# Editing a minibinder against Homologous-pairing protein 2 homolog

The target was Homologous-pairing protein 2 homolog.

Target sequence: MSKAKEATASSIILKYLKNQNRPYSSQDVFSNLQRDYGLGKSAVVKAMELLAQQGKIKEKIYGKQKIYFADQEQFPDVNDHELKNLDNQITELSTKVYNTQQNCRHLESELKDLTNSLTTKGC

Starting binder sequence: SFSPAEQRRITKAKLKIVREKIKLTKTKIQLVKTKIALLKVIDRKKRKEGIGFDKVLPKIEQAFKDLDKELAALEAKLAELKAEEAELEAMLA

Backbone model:
Amino acid sequence: MSKAKEATASSIILKYLKNQNRPYSSQDVFSNLQRDYGLGKSAVVKAMELLAQQGKIKEKIYGKQKIYFADQEQFPDVNDHELKNLDNQITELSTKVYNTQQNCRHLESELKDLTNSLTTKGC
Amino acid sequence: SFSPAEQRRITKAKLKIVREKIKLTKTKIQLVKTKIALLKVIDRKKRKEGIGFDKVLPKIEQAFKDLDKELAALEAKLAELKAEEAELEAMLA
């Protein structure tokens, strides 16, 4: 039964790492999968170490830190157009954040003026 | 203390602010998600290009972790703002 739970955890983790295609610690994988799958931390750590030993994922060790990521042989090369499109989106969104933030400040100033006007009305 | 009419004016002004803050927070969430997507593309490119990737991997992993943390904080802020919006709307009902 414990071998069946480890096989299930390994399958979930392998799919997760492939779909996300970004580096993770085992702690972050555990935290991200705990809610949806109820996997224990020990099971996640053991499954990730096993997957790395089997060559199904990559492991890099930096002192106490272990970083895991999907084998990159399975993914296509980067399209430079994709990079430029994302850069453009970030620029547009950054401008929108700035403008919306300024409008928030304006509205807060209007509320302050309103409350001051109403407060001085009595005595 | 404010009259009922004065209190209603204040509540409407507060509601307008909360709605704009919701718009701001949603835009910030999209910005962070787009930064995560960009970082994924940069990470894929560096891994395919090879030499030096091992040296930068911990920084890339930390950058993702920082963006994940920022996104989680923004989602929590959005939930708080939506609750505040509902309270103000109920006061005007």

Nothing here was measured in a laboratory: all structures and outcomes are computational predictions.

## E6Q + K48R

The first variant changed binder Glu6, which touched target Leu118, and binder Lys48, which formed a salt bridge with target Asp77 and hydrogen bonds to the backbone of Gln72 and Phe75. The predicted affinity roughly equalled that of the starting design, which remained the incumbent, or best design so far.

Gln6 still met Leu118, while Arg48 kept the links to Asp77 and Phe75 but lost the bond to Gln72. Preserving the positive charge may have been enough.

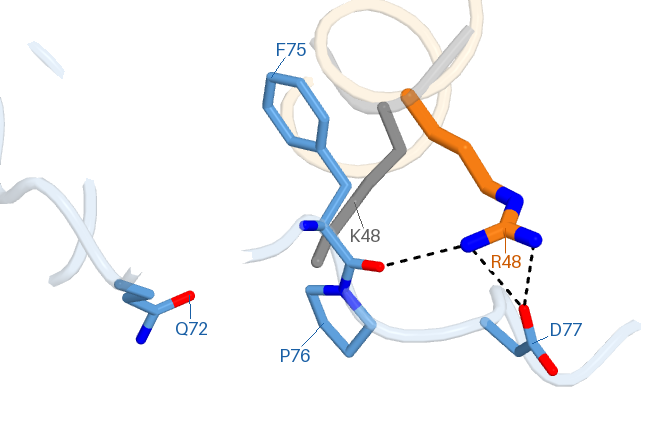
K48R beside target Gln72, Phe75 and Asp77, with the old side chain in gray, the new one in orange and target residues in blue. Here and below, any dashes link polar atoms that lie close in one sampled model; the text follows the consensus of the predictions, so the two can differ.

## E6Q + L31R

The same edit beside target Leu118 was paired with a change to binder Leu31, which lay against target Ile90 and Leu93. The prediction showed essentially no change from the incumbent.

Arg31 left Ile90, reached along target Leu93 and Val97, and hydrogen-bonded to Ser94. Arginine's long carbon stem can partly stand in for leucine, which probably made this an even trade.

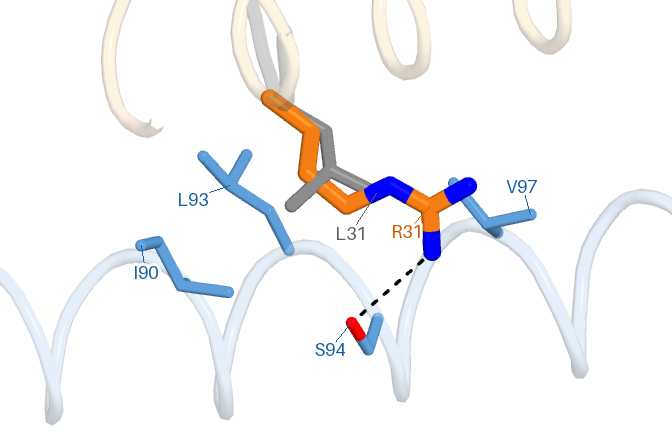
L31R among target Ile90, Leu93, Ser94 and Val97.

## F2N + A13T

Binder Phe2 rested on target Leu118, and binder Ala13 only grazed target Leu111 and Leu114. According to the prediction, F2N + A13T bound about as well as the incumbent.

Asn2 nearly let go of Leu118, while Thr13 settled against Leu111. A small loss and gain may have cancelled, or neither position mattered much.

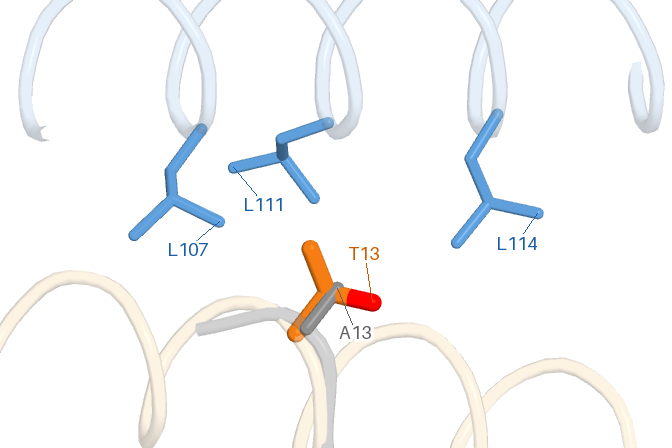
A13T near target Leu107, Leu111 and Leu114.

## E20D + D43Y

Binder Glu20 hydrogen-bonded to target Asn103 and touched Thr100, Cys104 and Leu107. Binder Asp43 hardly reached the target loop of Asn21, Arg22 and Pro23. With E20D + D43Y, predicted affinity increased, and this variant became the incumbent.

Asp20 left Thr100, kept the Asn103 bond and added one to the backbone of Cys104. Tyr43 lay against the loop. An aromatic ring offers a broader surface than aspartate, a plausible source of the gain, although neither edit was tried alone.

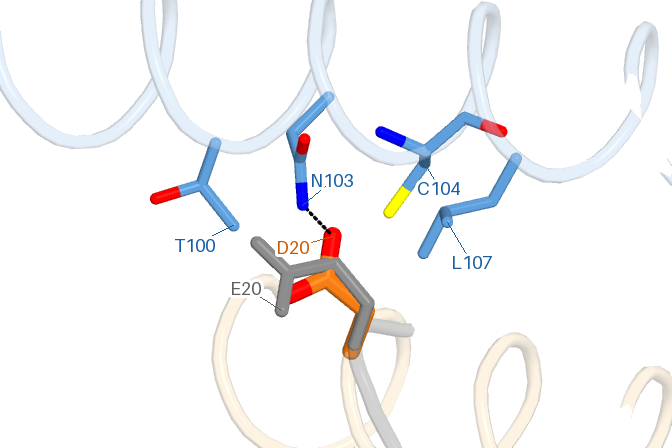
E20D beside target Thr100, Asn103, Cys104 and Leu107.

## L31T + D54W

Binder Leu31 touched target Ile90 and Leu93. On the binder's second helix, Asp54 formed a salt bridge with target Lys60 and a backbone hydrogen bond to Tyr62. The affinity computed for L31T + D54W was about level with the incumbent's.

Thr31 retained only Leu93. Trp54 kept the backbone bond and leaned on target Lys60 and Phe69, so added nonpolar contact may have offset the lost charge pair.

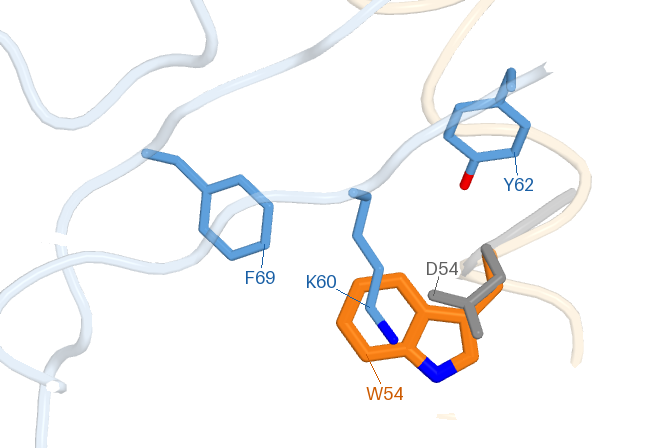
D54W with target Lys60, Tyr62 and Phe69.

## K23S + F64W

Binder Lys23 touched target Thr100, while binder Phe64 sat against target Arg22 and Pro23. This pair of edits was a predicted regression from the incumbent and was dropped.

Ser23 made no lasting contact. Trp64 still met Arg22 and Pro23, but binder Lys40 lost its hold on target Gln20 and Arg22, and binder Tyr43 lost target Asn21. The larger ring may have disturbed its neighbours around the loop, though shortening residue 23 could also have contributed.

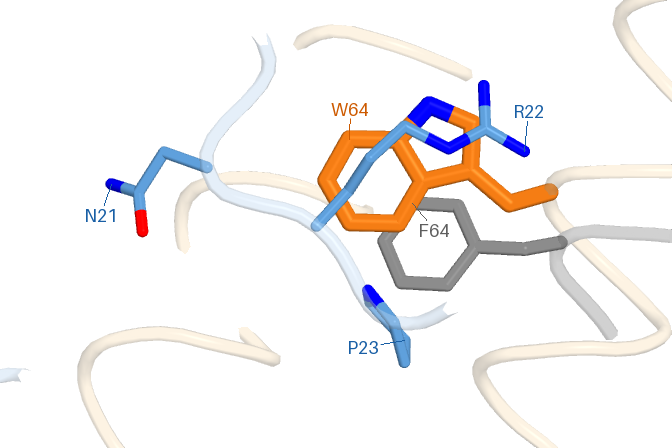
F64W next to target Asn21, Arg22 and Pro23.

## L38Y + K65G

In the incumbent, binder Leu38 contacted target Leu86 and Ile90, and binder Lys65 formed a salt bridge with target Asp28. The L38Y + K65G variant was predicted to bind much as the incumbent did.

Tyr38 extended to target Leu83, while Gly65 gave up the salt bridge. The wider contact may have balanced that loss and glycine's tendency to loosen a helix.

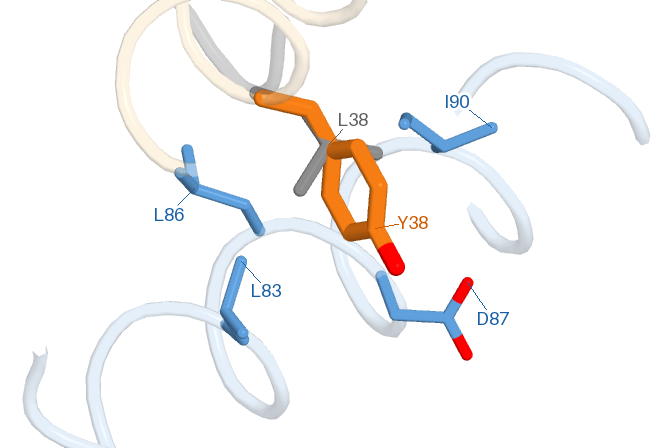
L38Y among target Leu83, Leu86, Asp87 and Ile90.

## L24F + R44Q

Binder Leu24 nestled among target Val97, Thr100, Gln101 and Cys104. Binder Arg44 touched target Phe75 and Val78 and paired with Glu82. With both replaced, modelled affinity approximately matched the incumbent's.

Phe24 kept all its partners except Cys104, and Gln44 kept only Val78. The salt bridge to Glu82 therefore appeared dispensable, and the ring at 24 brought no evident advantage.

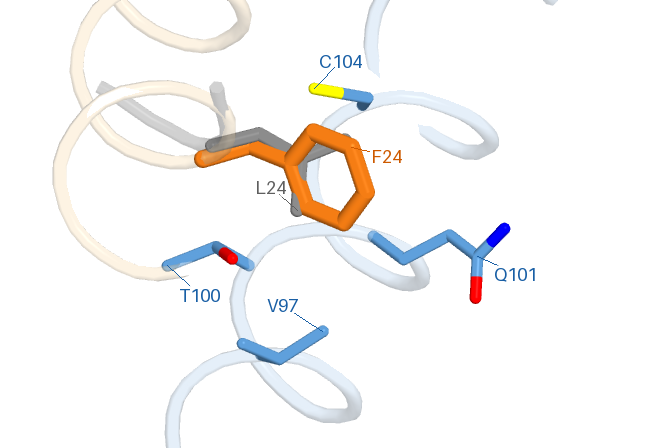
L24F beside target Val97, Thr100, Gln101 and Cys104.

## D20L + T34Y

Binder Asp20 hydrogen-bonded to target Asn103 and Cys104, and binder Thr34 touched target Ile90. The expected affinity of D20L + T34Y came out close to the incumbent's.

Leu20 could not make those bonds but rested against target Thr100, Asn103 and Cys104. Tyr34 spread over target Leu86, Gln89, Ile90 and Leu93. Either the extra surface compensated, or the hydrogen bonds had been worth little.

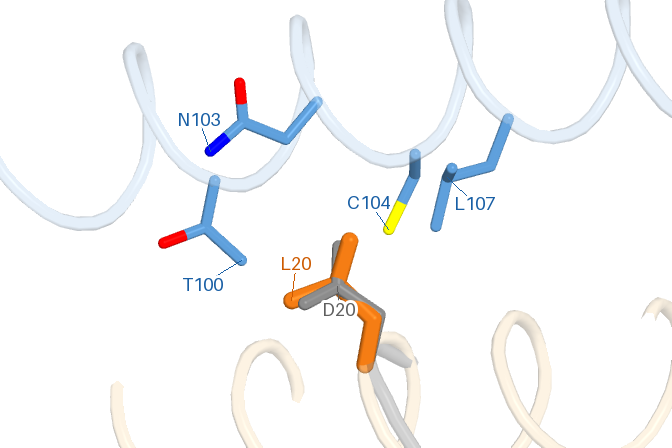
D20L with target Thr100, Asn103, Cys104 and Leu107.

## T27E + K40Y

Binder Thr27 met target Lys96 and Val97. Binder Lys40 lay along target Arg22 and hydrogen-bonded to the backbone of Gln20. For T27E + K40Y, the computed result was no real change from the incumbent.

Glu27 exchanged Val97 for a hydrogen bond to target Thr100, and Tyr40 reproduced the lysine's contacts. This suggested that position 40 did not require a positive charge.

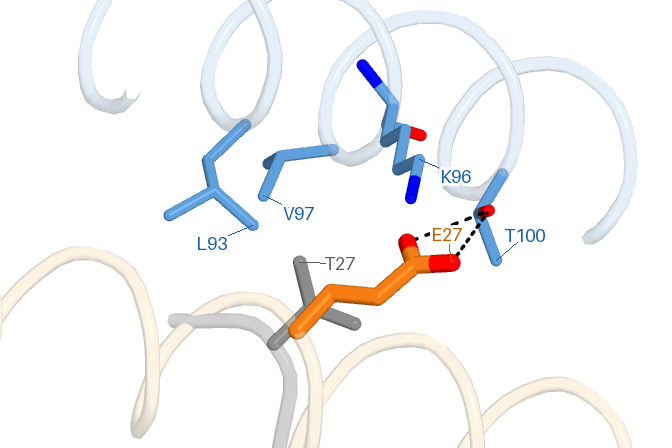
T27E near target Leu93, Lys96, Val97 and Thr100.

## Y43F + E61Y

Binder Tyr43 covered target Asn21, Arg22 and Pro23. Binder Glu61 touched target Pro23 and Ile67 and hydrogen-bonded to Gln65, with the similarly charged Asp28 nearby. According to the prediction, Y43F + E61Y bound better than the incumbent, and both edits were carried forward.

Phe43 kept the loop contacts and added target Phe69. Tyr61 fitted against target Pro23, Tyr24, Gln65 and Ile67 and hydrogen-bonded to Ser25 and Asp28. Replacing charge repulsion with a hydrogen bond probably helped, as may the more hydrophobic ring at 43, but their contributions could not be separated.

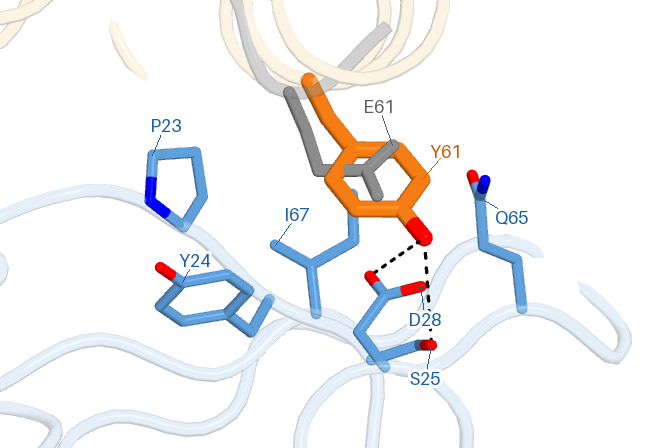
E61Y among target Pro23, Tyr24, Ser25, Asp28, Gln65 and Ile67.

## D20E + L38K

This variant restored glutamate in place of binder Asp20, which bonded to target Asn103 and Cys104, and changed binder Leu38, which touched target Leu86 and Ile90. Predicted affinity stayed about even with the new incumbent's.

Glu20 regained target Thr100 and lost the backbone bond to Cys104. Lys38 preserved the leucine's contacts and added a salt bridge to target Asp87. Unless that bridge masked a loss, the earlier gain from E20D + D43Y probably owed more to position 43.

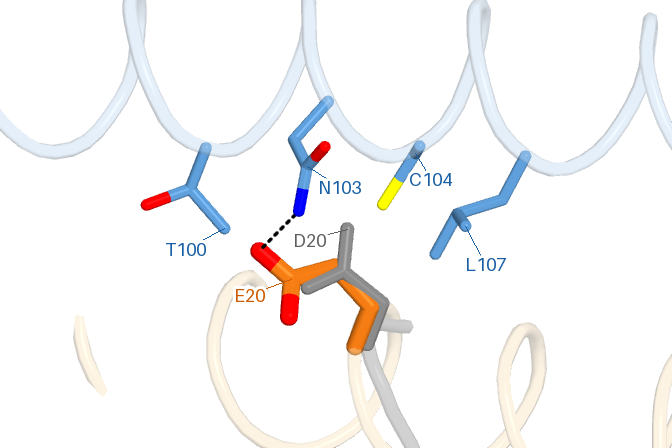
D20E beside target Thr100, Asn103, Cys104 and Leu107.

## K28A + R44E

Binder Lys28 touched target Val97, and binder Arg44 contacted target Phe75 and Val78 while pairing with Glu82. The affinity predicted for K28A + R44E roughly equalled the incumbent's.

Ala28 scarcely reached Val97, and Glu44 held only Phe75. Even a charge reversal was tolerated, perhaps because water competes effectively for the partners in this salt bridge.

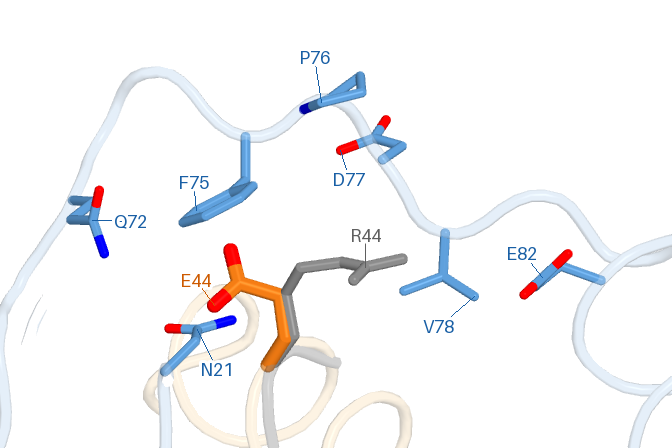
R44E with nearby target residues including Phe75, Asp77, Val78 and Glu82.

## L38I + F64Y

Binder Leu38 lay against target Leu86 and Ile90, and binder Phe64 against target Arg22 and Pro23. In the prediction, L38I + F64Y was a step back from the incumbent, which stayed in place.

Both new residues kept those partners, although binder Lys35 lost target Ile90 and binder Arg44 lost target Phe75. The contacts did not clearly explain the decline. Position 38 had accepted tyrosine and lysine, whereas both variants that altered Phe64 fared worse, so the added hydroxyl was the likelier cause. Isoleucine's branching could not be ruled out.

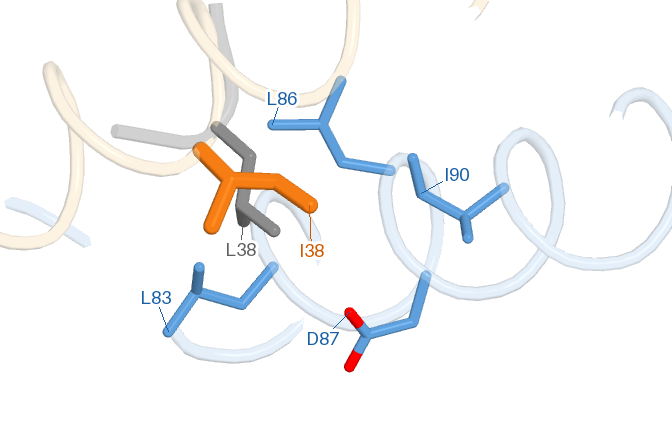
L38I beside target Leu83, Leu86, Asp87 and Ile90.

## K40T + V41L

Binder Lys40 engaged target Gln20 and Arg22, while its neighbour Val41 touched target Val78, Glu82 and Leu83. As modelled, K40T + V41L bound about as tightly as the incumbent.

Thr40 largely withdrew from the loop, Leu41 added target Leu86, and binder Arg44 lost its salt bridge as binder Lys45 gained one with target Asp80. These shifts may have evened out.

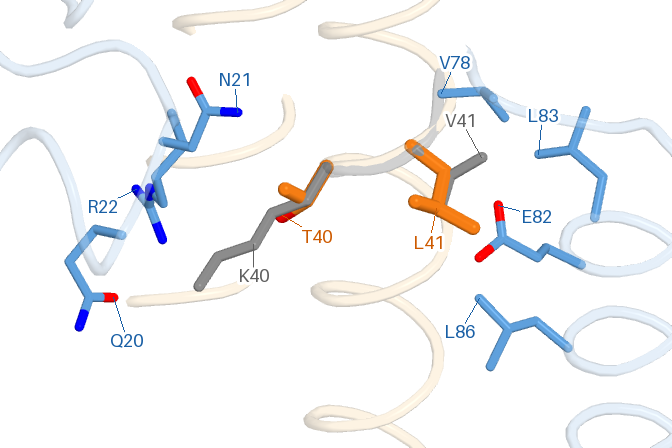
K40T and V41L with target Gln20, Arg22, Val78, Glu82, Leu83 and Leu86.

## R9L + L38M

Binder Arg9 rested on target Leu114, and binder Leu38 on target Leu86 and Ile90. With R9L + L38M, computed affinity was essentially matched to the incumbent's.

Leu9 only brushed Leu114, while Met38 kept the old contacts and reached target Leu83. As with tyrosine at 38, reaching further came with no net benefit, suggesting that leucine already covered this patch adequately.

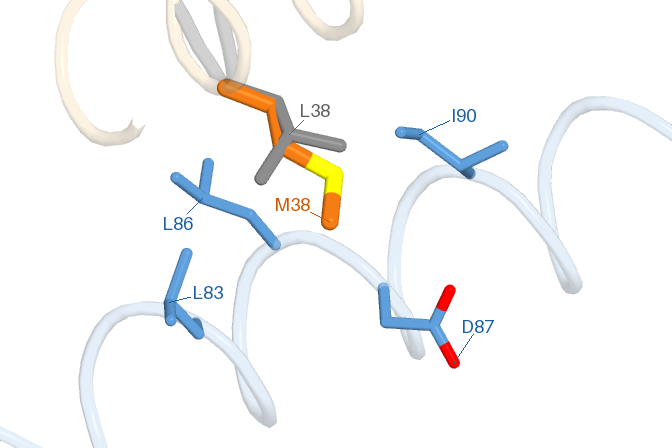
L38M among target Leu83, Leu86, Asp87 and Ile90.

## I17L + L57F

Binder Ile17 touched target Leu107, Glu108 and Leu111. Binder Leu57 sat among target Pro23, Lys60, Tyr62, Ile67 and Phe69. The predicted affinity of I17L + L57F was on a par with the incumbent's.

Leu17 traded Leu111 for target Cys104. Phe57 lost Tyr62, which binder Tyr61 and Gln62 picked up instead. Both edits preserved hydrophobic character, which likely let the interface adjust.

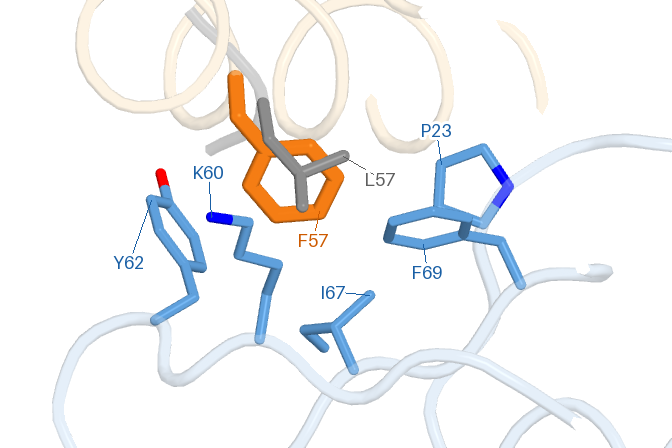
L57F with target Pro23, Lys60, Tyr62, Ile67 and Phe69.

## F2L + T27F

Binder Phe2 contacted target Leu118, and binder Thr27 contacted target Lys96 and Val97. The prediction for F2L + T27F was no appreciable change from the incumbent.

Leu2 still met Leu118, and Phe27 touched only Lys96. The larger side chain apparently found no additional surface to cover.

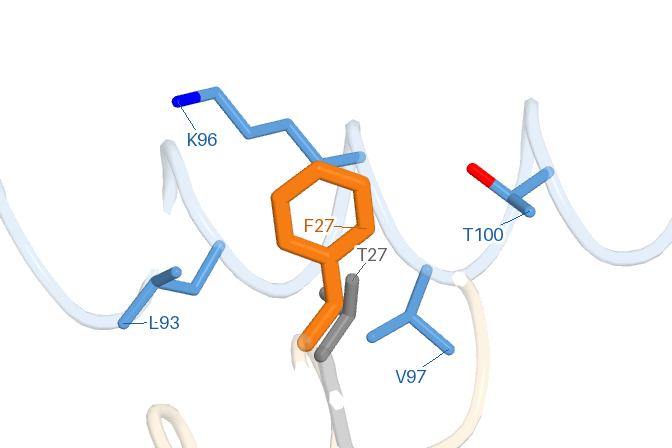
T27F near target Leu93, Lys96, Val97 and Thr100.

## The final design: E20D + D43F + E61Y

The best design overall came from E20D + D43Y followed by Y43F + E61Y. It was predicted to bind far better than the start, and its interface was modelled with confidence.

Final binder sequence: SFSPAEQRRITKAKLKIVRDKIKLTKTKIQLVKTKIALLKVIFRKKRKEGIGFDKVLPKIYQAFKDLDKELAALEAKLAELKAEEAELEAMLA

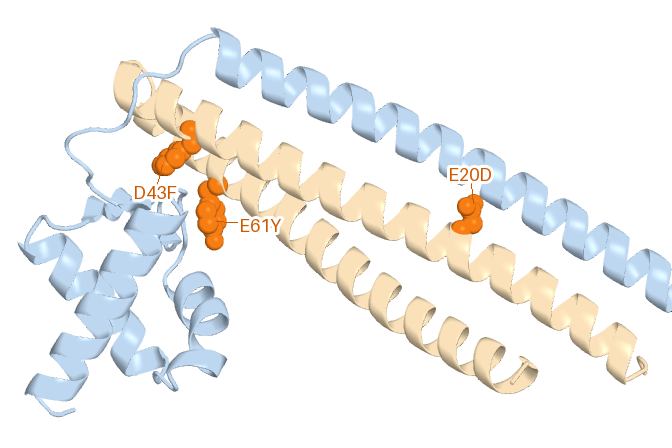
The whole final complex, with the target in pale blue, the binder in pale orange and the side chains changed by E20D + D43F + E61Y as orange spheres.

## What this target wants from a binder

The predictions favored aromatic side chains around the target's Asn21 to Pro23 loop. The best arrangement had phenylalanine at binder position 43, reaching target Phe69, and tyrosine at 61, hydrogen-bonding to target Ser25 and Asp28. Binder Phe64 and a hydrophobic residue at 57 completed the cluster. Both improvements replaced an acidic residue here with a ring, although each came with a second edit.

Along the target's long helix, binder Ile17, Leu24, Leu31, Leu38 and Val41 supplied a hydrophobic stripe. The predictions tolerated varied replacements there but did not reward extra bulk. They also allowed aspartate, glutamate or leucine at binder position 20, and showed little dependence on the salt bridges from 44, 54 and 65.

The predictions argued against acidic residues at binder positions 43 and 61, and against enlarging Phe64 to tyrosine or tryptophan. That last warning is an inference from paired edits, so the accompanying K23S and L38I also deserve caution.